Substitutions in a nanobody directed at a Falkowbacteria carbonic anhydrase

The target, a carbonic anhydrase from Candidatus Falkowbacteria, is represented by this sequence: MSHTCNSLLLTCIDFRFNEAIRDWAKEQGLIKDFDLVSLAGAQKNFLDEDTKSVALKQLEISSRLHGIKTVLLVAHQDCGAYGGSKAFASWDEEKAKYAEDLEKAESLIKERFSILAVRKLILTFDANMNVELKEILKP

The starting binder is a nanobody (VHH) of 116 residues: EVKLVESGGGLVQPGGSLRLSCAASGSTSGLNVMGWYRQTPGKQRDLVADITKGGFPLYGDSVKGRFTISRDNTKNTVYLQMNSLKPEDTAVYYCYGRVINEGDYWGQGTQVTVSS

Computed backbone of the complex, before any changes:
């Protein structure tokens, strides 16, 4: 039986999003094919000196032991590590900050692990407070 | 076990288009990621594009906006539409497949040459 998986999914500890992440992974056929890393602030962990070495170490381990090819960086709306949505003037500003930090994290990951691809994703609330997971597209 | 068979490579002029196809056969029920890598002599294989069973594509930076990956899960076939081809796209293109609990599979490769 193979001890390899395709991806490492890195997400925040925020409990509101666990089901949506699993449902999305199931839809993509990734169940039993990704390592899970849950760290408060998700992508921010690559940009903070106190947490950067820990976050990068997870990627090193999954690459070496499980042969991952892709890192799934999952940001989420109303992230407490950013002060929540109230810390921003608008959703557009909040989303732009997450997109900026996701891009910085991607650059660091590709510098250190040139063979890894990175997918940038975001969890958002719709009008009914249901959670959606989407790729975050840079305008 | 899975076999991956590519088709559609060839010689094309700069600015031209090609469409690659890759059909998977065998034990394909766990075939969750399919895609394309390319390799030039003396270099590592680079991701061109891949796509999940759910249809979620990922593109390498050098091909984004010019190439489109798609997948037909009923035929276990992945397609790569390559538009606006450049000489630097010249490479051997390998079909890639990943099967849960079995690992990675590669096709034999097909040559794409972009030259005037």
């Amino acid at each position: 039986m193979s001890h390899t998986c395709n991806s490492l999914l890195l997400t925040c500890i925020d409990f509101r999003f666990n089901e949506a992440i699993r449902d999305w992974a199931k839809e993509q056929g990734l169940i039993k094919d990704f390592d899970l890393v849950s760290l408060a602030g998700a992508q921010k962990n690559f940009l903070d000196e106190d947490t950067k070495s820990v976050a990068l170490k997870q990627l090193e381990i999954s690459s070496r032991l499980h042969g991952i090819k892709t890192v799934l960086l999952v940001a989420h709306q109303d992230c407490g590590a950013y002060g929540g949505s109230k810390a921003f003037a608008s959703w557009d500003e909040e989303k732009a900050k997450y997109a900026e930090d996701l891009e910085k994290a991607e650059s660091l990951i590709k510098e250190r692990f040139s063979i890894l691809a990175v997918r940038k994703l975001i969890l958002t609330f719709d009008a009914n407070m249901n959670v959606e997971l989407k790729e975050i597209l840079k305008p | 076990e899975v076999k991956l068979v590519e088709s559609g490579g060839g010689l094309v002029q700069p600015g031209g288009s090609l469409r690659l196809s890759c059909a998977a056969s065998g034990s394909t029920s766990g075939l969750n990621v399919m895609g394309w890598y390319r390799q030039t002599p003396g270099k590592q294989r680079d991701l061109v594009a891949d796509i999940t069973k759910g249809g979620f594509p990922l593109y390498g930076d050098s091909v984004k906006g010019r190439f489109t990956i798609s997948r037909d899960n009923t035929k276990n076939t992945v397609y790569l539409q390559m538009n606006s081809l450049k000489p630097e796209d010249t490479a051997v293109y390998y079909c890639y497949g990943r099967v849960i609990n079995e690992g990675d599979y590669w096709g034999q490769g097909t040559q794409v040459t972009v030259s005037s």

The target site combines helical residues, including W24, Q28 and K110, with strand residues such as L72, R119 and L121. Loops contribute the N-terminal segment through N6, the stretch from G29 to D33, and K69. Residues are numbered sequentially along each chain, without an antibody numbering scheme. All structures and binding changes described here are computed predictions rather than observations. Each round modifies the parent sequence, meaning the best design so far. The first parent is the starting nanobody, which has no reliable placement on the target.

1. Engineered into the parent sequence, N32L+G54L+G55K is predicted to loosen binding. The substitutions replace a polar CDR1 side chain with leucine and put bulky residues in place of two CDR2 glycines. Losing glycine can restrict the turns a loop adopts, but neither design can be placed with confidence, so no contact explains the decline. The starting nanobody remains the parent.

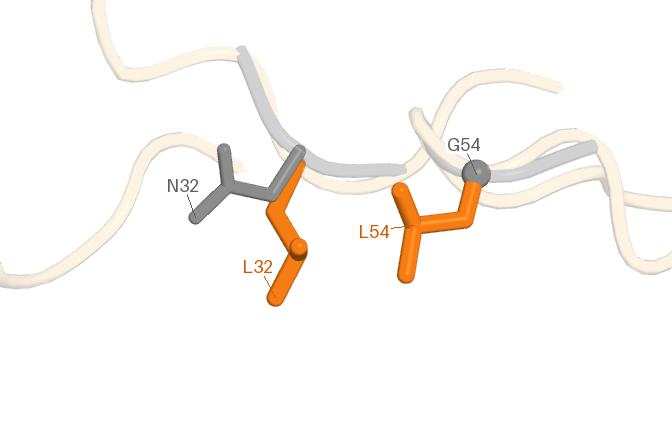
N32L and G54L, with the old binder laid onto the new pose, old side chains in gray and new ones in orange; target residues, blue in the close-ups, are too distant to be drawn here. Only one of the repeated predictions is pictured each time, with dashes for its possible hydrogen bonds; a bond that most other predictions lack is treated as absent in the text.

2. For predicted binding, L58V+Y96F+R98A is harmful. It shortens a CDR2 side chain and strips CDR3 of a hydroxyl and a positively charged group. The binding geometry is still uncertain, and the loss cannot be assigned to any one substitution. The set is discarded.

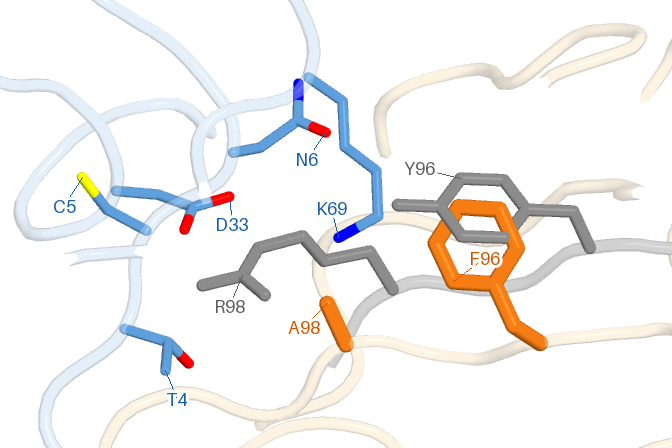
R98A and Y96F, with target T4, C5, N6, D33 and K69.

3. The binder with V33I+L58V+N101S is expected to bind far more avidly than the parent sequence. A well-defined complex now emerges: I33 in CDR1 rests against target N6, V58 in CDR2 lies against target R119, and S101 in CDR3 forms a backbone-to-backbone hydrogen bond with target S2. Modest changes in shape may let all three loops settle together, although their contributions cannot be separated. L58V also belongs to the unfavorable set in round 2, so it does not guarantee a gain. This variant becomes the parent.

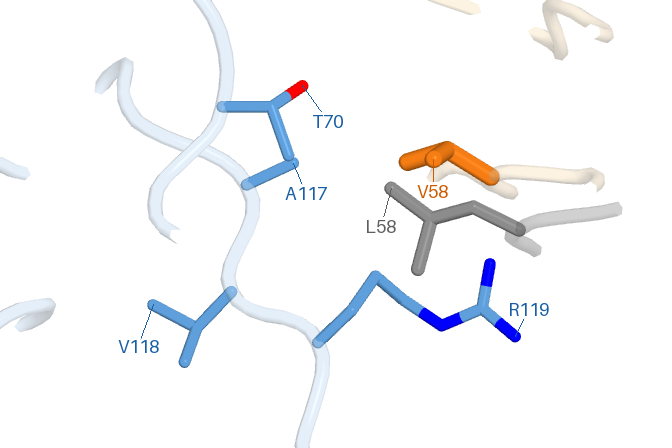
L58V, with target T70, A117, V118 and R119.

4. P57E appears largely inconsequential for modelled binding. Proline and glutamate at this CDR2 position both hydrogen-bond to target R119 through the backbone, and the new carboxylate gains no salt bridge. Elsewhere, binder D61 approaches the like-charged target E106, and binder K53 loses its backbone hydrogen bond with target Q28. The parent is unchanged.

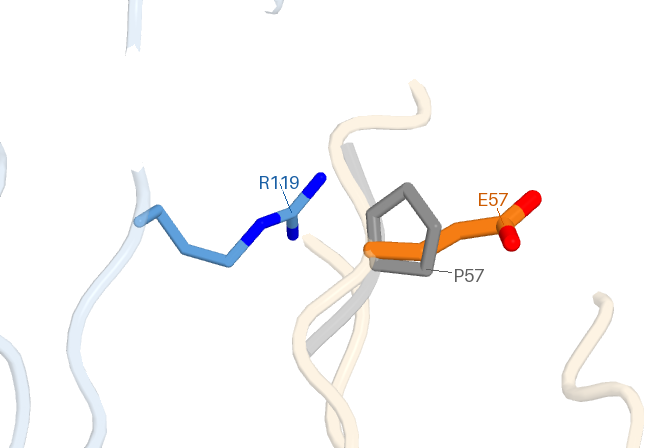
P57E beside target R119.

5. Introducing N32S+P57Q+R98S greatly loosens predicted binding. In the parent, binder N32 hydrogen-bonds to target D33 and the backbone of target G29. Binder R98 hydrogen-bonds to target T4, lies against C5 and forms a salt bridge with D33. The variant has no dependable pose. Serine has neither the reach nor the charge of arginine, which makes R98S a plausible cause, but the other substitutions may contribute. None is kept.

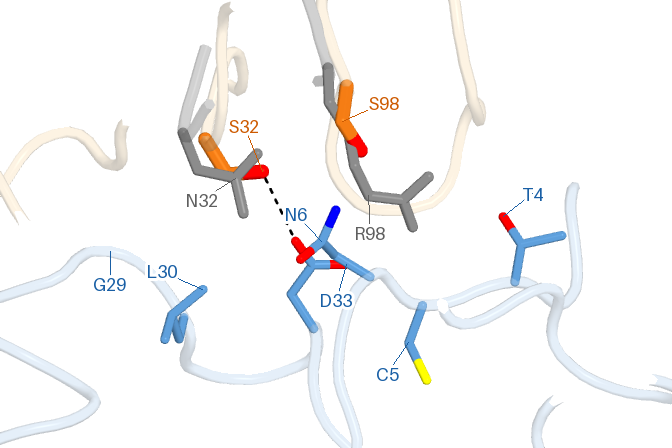
R98S and N32S, with target T4, C5, N6, G29, L30 and D33.

6. For computed binding, P57A makes little difference. The backbone hydrogen bond to target R119 survives, as it does with glutamate, suggesting that it does not need the proline ring. The bonds from binder N32 to target D33 and from binder K53 to target Q28 disappear without evident cost, so both seem dispensable. The parent is retained.

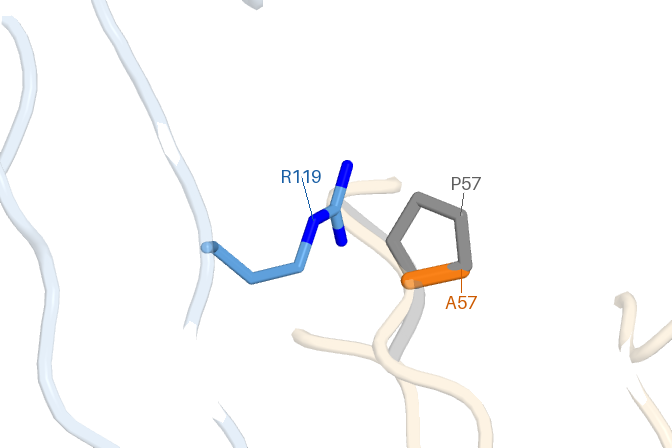
P57A beside target R119.

7. With F56E, the binder is expected to bind much less avidly than the parent sequence. F56 in CDR2 nestles among target W24, Q28, L72, R119 and L121, a largely nonpolar patch where helix meets strand. With glutamate, the binder can no longer be placed reliably. The likely reason is that broad aromatic contact is lost and a charge is costly to bury here, even near an arginine. F56 stays.

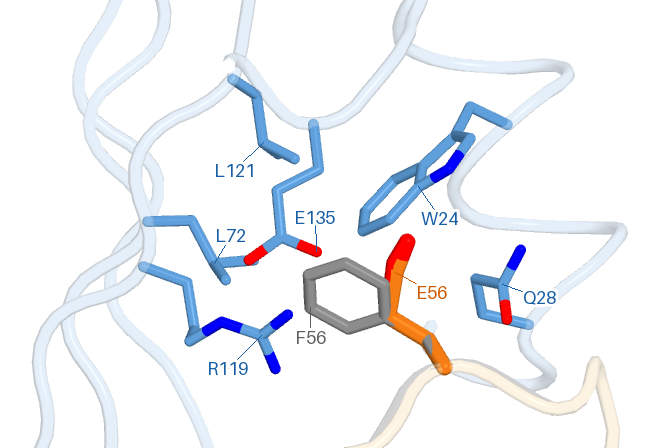
F56E, with the variant laid onto the earlier design's pose, among target W24, Q28, L72, R119, L121 and E135.

8. I100T appears beneficial to predicted binding. This CDR3 residue shifts its contact from target D33 to target K32. A smaller, polar side chain may suit this charged loop better than isoleucine does. The gain comes although binder N32 loses its hydrogen bond to target D33 and binder Y96 loses contact with target K69. T100 is carried forward.

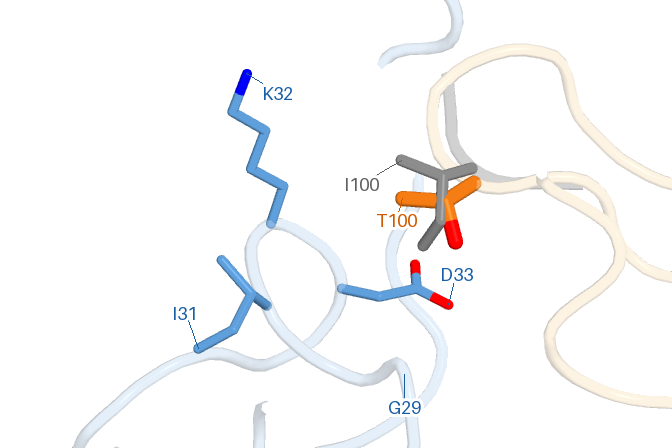
I100T, with target G29, I31, K32 and D33.

9. Built into the new parent, N32Y+G54A+D104L sharply weakens computed binding. Beforehand, binder N32 hydrogen-bonds to the backbone of target G29, binder G54 grazes target E27 and Q28, and D104 in CDR3 forms a salt bridge with target K69. Afterward, no trustworthy pose remains. Crowding at binder positions 32 or 54 and removal of the charge pair are all possible causes, which this round cannot distinguish. The set is dropped.

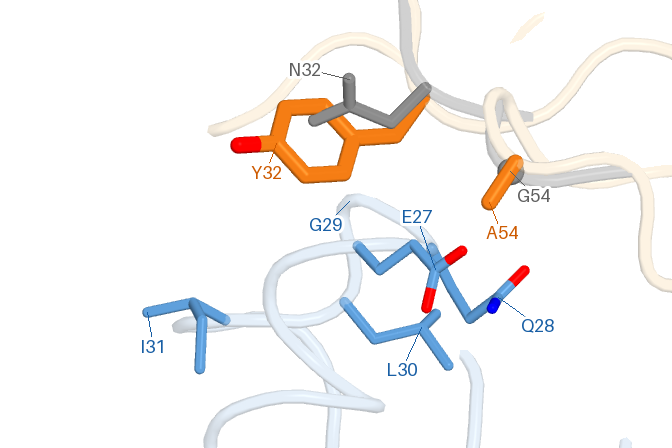
N32Y and G54A, with the variant laid onto the earlier design's pose, near target E27, Q28, G29, L30 and I31.

10. For predicted binding, P57E, now made alongside T100, is beneficial. Its own contact is still the backbone hydrogen bond to target R119, while binder Y96 regains its contact with target K69. That recovery may explain the contrast with round 4, whose parent already has the contact, but nothing at position 57 itself accounts for the gain. A substitution that is neutral in one background can thus help in another. E57 joins the parent sequence.

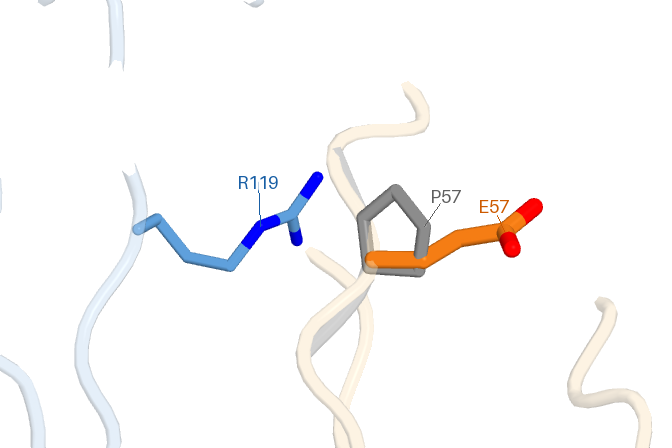
P57E, with target R119.

11. The binder with G55S is expected to bind about as avidly as the parent sequence. Glycine and serine alike only brush target Q28, and the added hydroxyl finds no hydrogen-bond partner on the target. This CDR2 position seems to have room for a small side chain without profiting from it. G55 is retained.

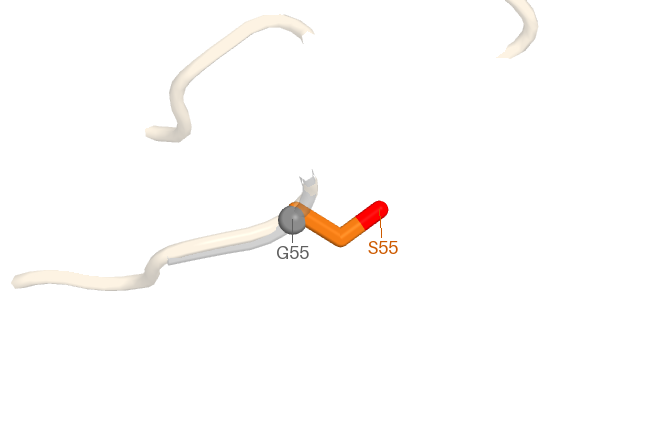
G55S, with no target residue close enough to be drawn.

12. F56Y appears strongly detrimental to modelled binding. Tyrosine still meets target W24, Q28, R119 and L121, and it adds contact with E135 and a backbone hydrogen bond to Q28. However, it loses target L72, and neighboring binder E57 loses its backbone bond to target R119. Accommodating the hydroxyl probably displaces the ring and the adjacent backbone, at a cost the new contacts do not repay. Phenylalanine is kept.

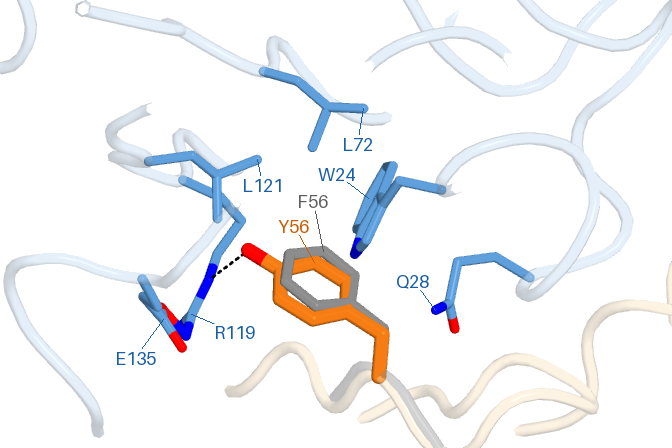
F56Y among target W24, Q28, L72, R119, L121 and E135.

13. Placed in the parent sequence, T100R is predicted to loosen binding severely. Threonine touches target K32, whereas arginine lies against both K32 and D33 without forming a salt bridge. The hydrogen bond from binder N32 to target D33 returns but does not compensate. Since isoleucine and arginine both fare worse than threonine, bulk may be unwelcome here, and a positive charge beside target K32 could add to the penalty. T100 stays.

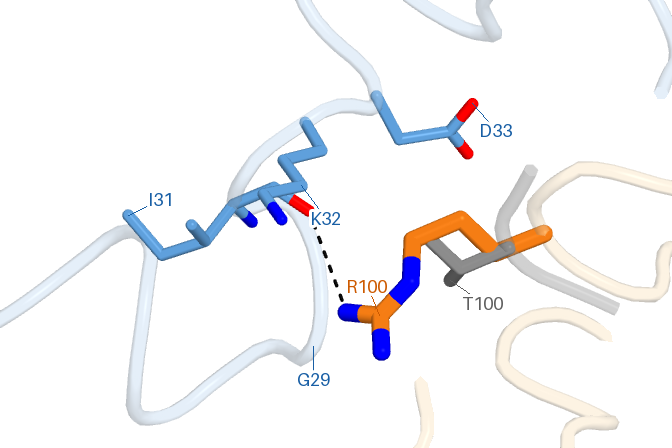
T100R, with target G29, I31, K32 and D33.

14. For computed binding, I33T is very harmful. Isoleucine sits firmly against target N6, while the shorter, more polar threonine scarcely reaches it. Binder K53 recovers its backbone bond with target Q28, again showing that an extra hydrogen bond need not mean a better design. Position 33 seems to need enough nonpolar bulk to fill the space beside target N6, and I33 is retained.

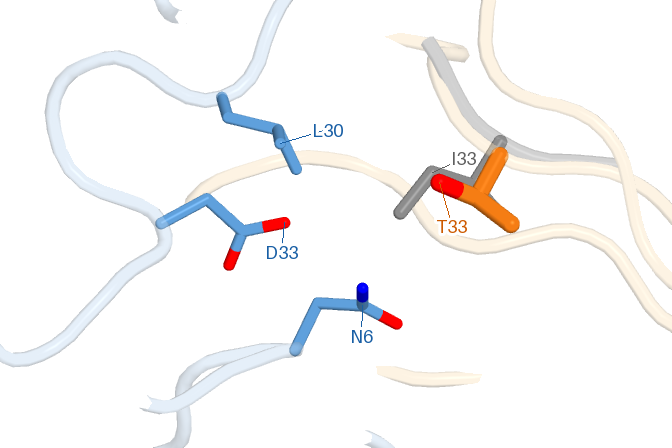
I33T, with target N6, L30 and D33.

15. The binder with Y96S is expected to bind far less avidly than the parent sequence. Y96 lies against target K69, whereas serine makes no lasting contact with the target. Binder framework residue Y37 also loses its contact with K69. The two aromatic rings may jointly support the long lysine side chain, so that removing one disturbs both. The substitution is rejected.

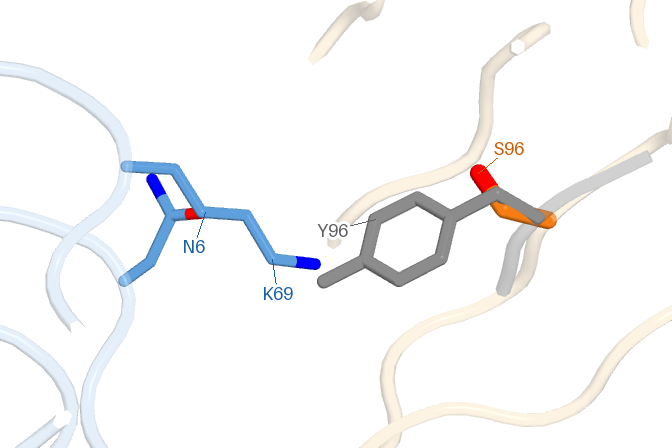
Y96S, with target N6 and K69.

The best design overall comes from round 10, carries V33I+P57E+L58V+I100T+N101S, and is predicted to bind far better than the starting nanobody, with a confidently modelled interface. Its sequence is: EVKLVESGGGLVQPGGSLRLSCAASGSTSGLNIMGWYRQTPGKQRDLVADITKGGFEVYGDSVKGRFTISRDNTKNTVYLQMNSLKPEDTAVYYCYGRVTSEGDYWGQGTQVTVSS

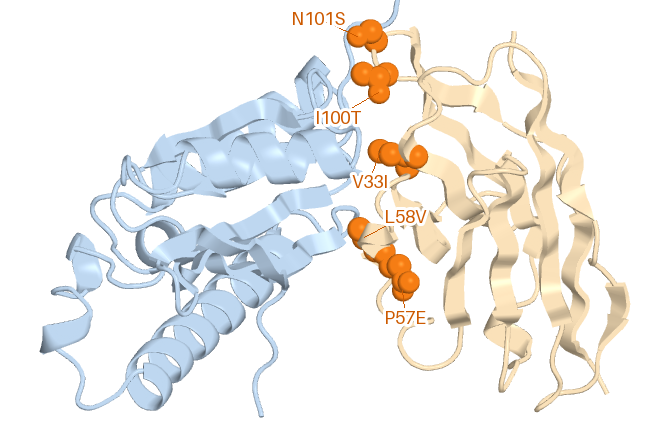
The whole final complex, with the target in pale blue, the binder in pale orange and the side chains that differ from the start as orange spheres.

Against this target, the predictions favor four side chains supported by single substitutions: phenylalanine at binder position 56 for the patch around target W24, L72 and L121; isoleucine at 33 against target N6; tyrosine at 96 against target K69; and a small, polar threonine at 100 beside target K32. Position 57 interacts through its backbone and tolerates several residues, with glutamate helping in the T100 background.

The modelled interface also pairs binder N32 with target G29, T52 with target Q28, V58 with target R119 and Y37 with target K69. Salt bridges link binder R98, D104 and D61 to target D33, K69 and K110, respectively. These residues are reasonable to preserve, although none is tested alone. The predictions disfavor a negative charge or even an added hydroxyl at binder position 56, small polar replacements at 33 or 96, and a long, positively charged side chain at 100.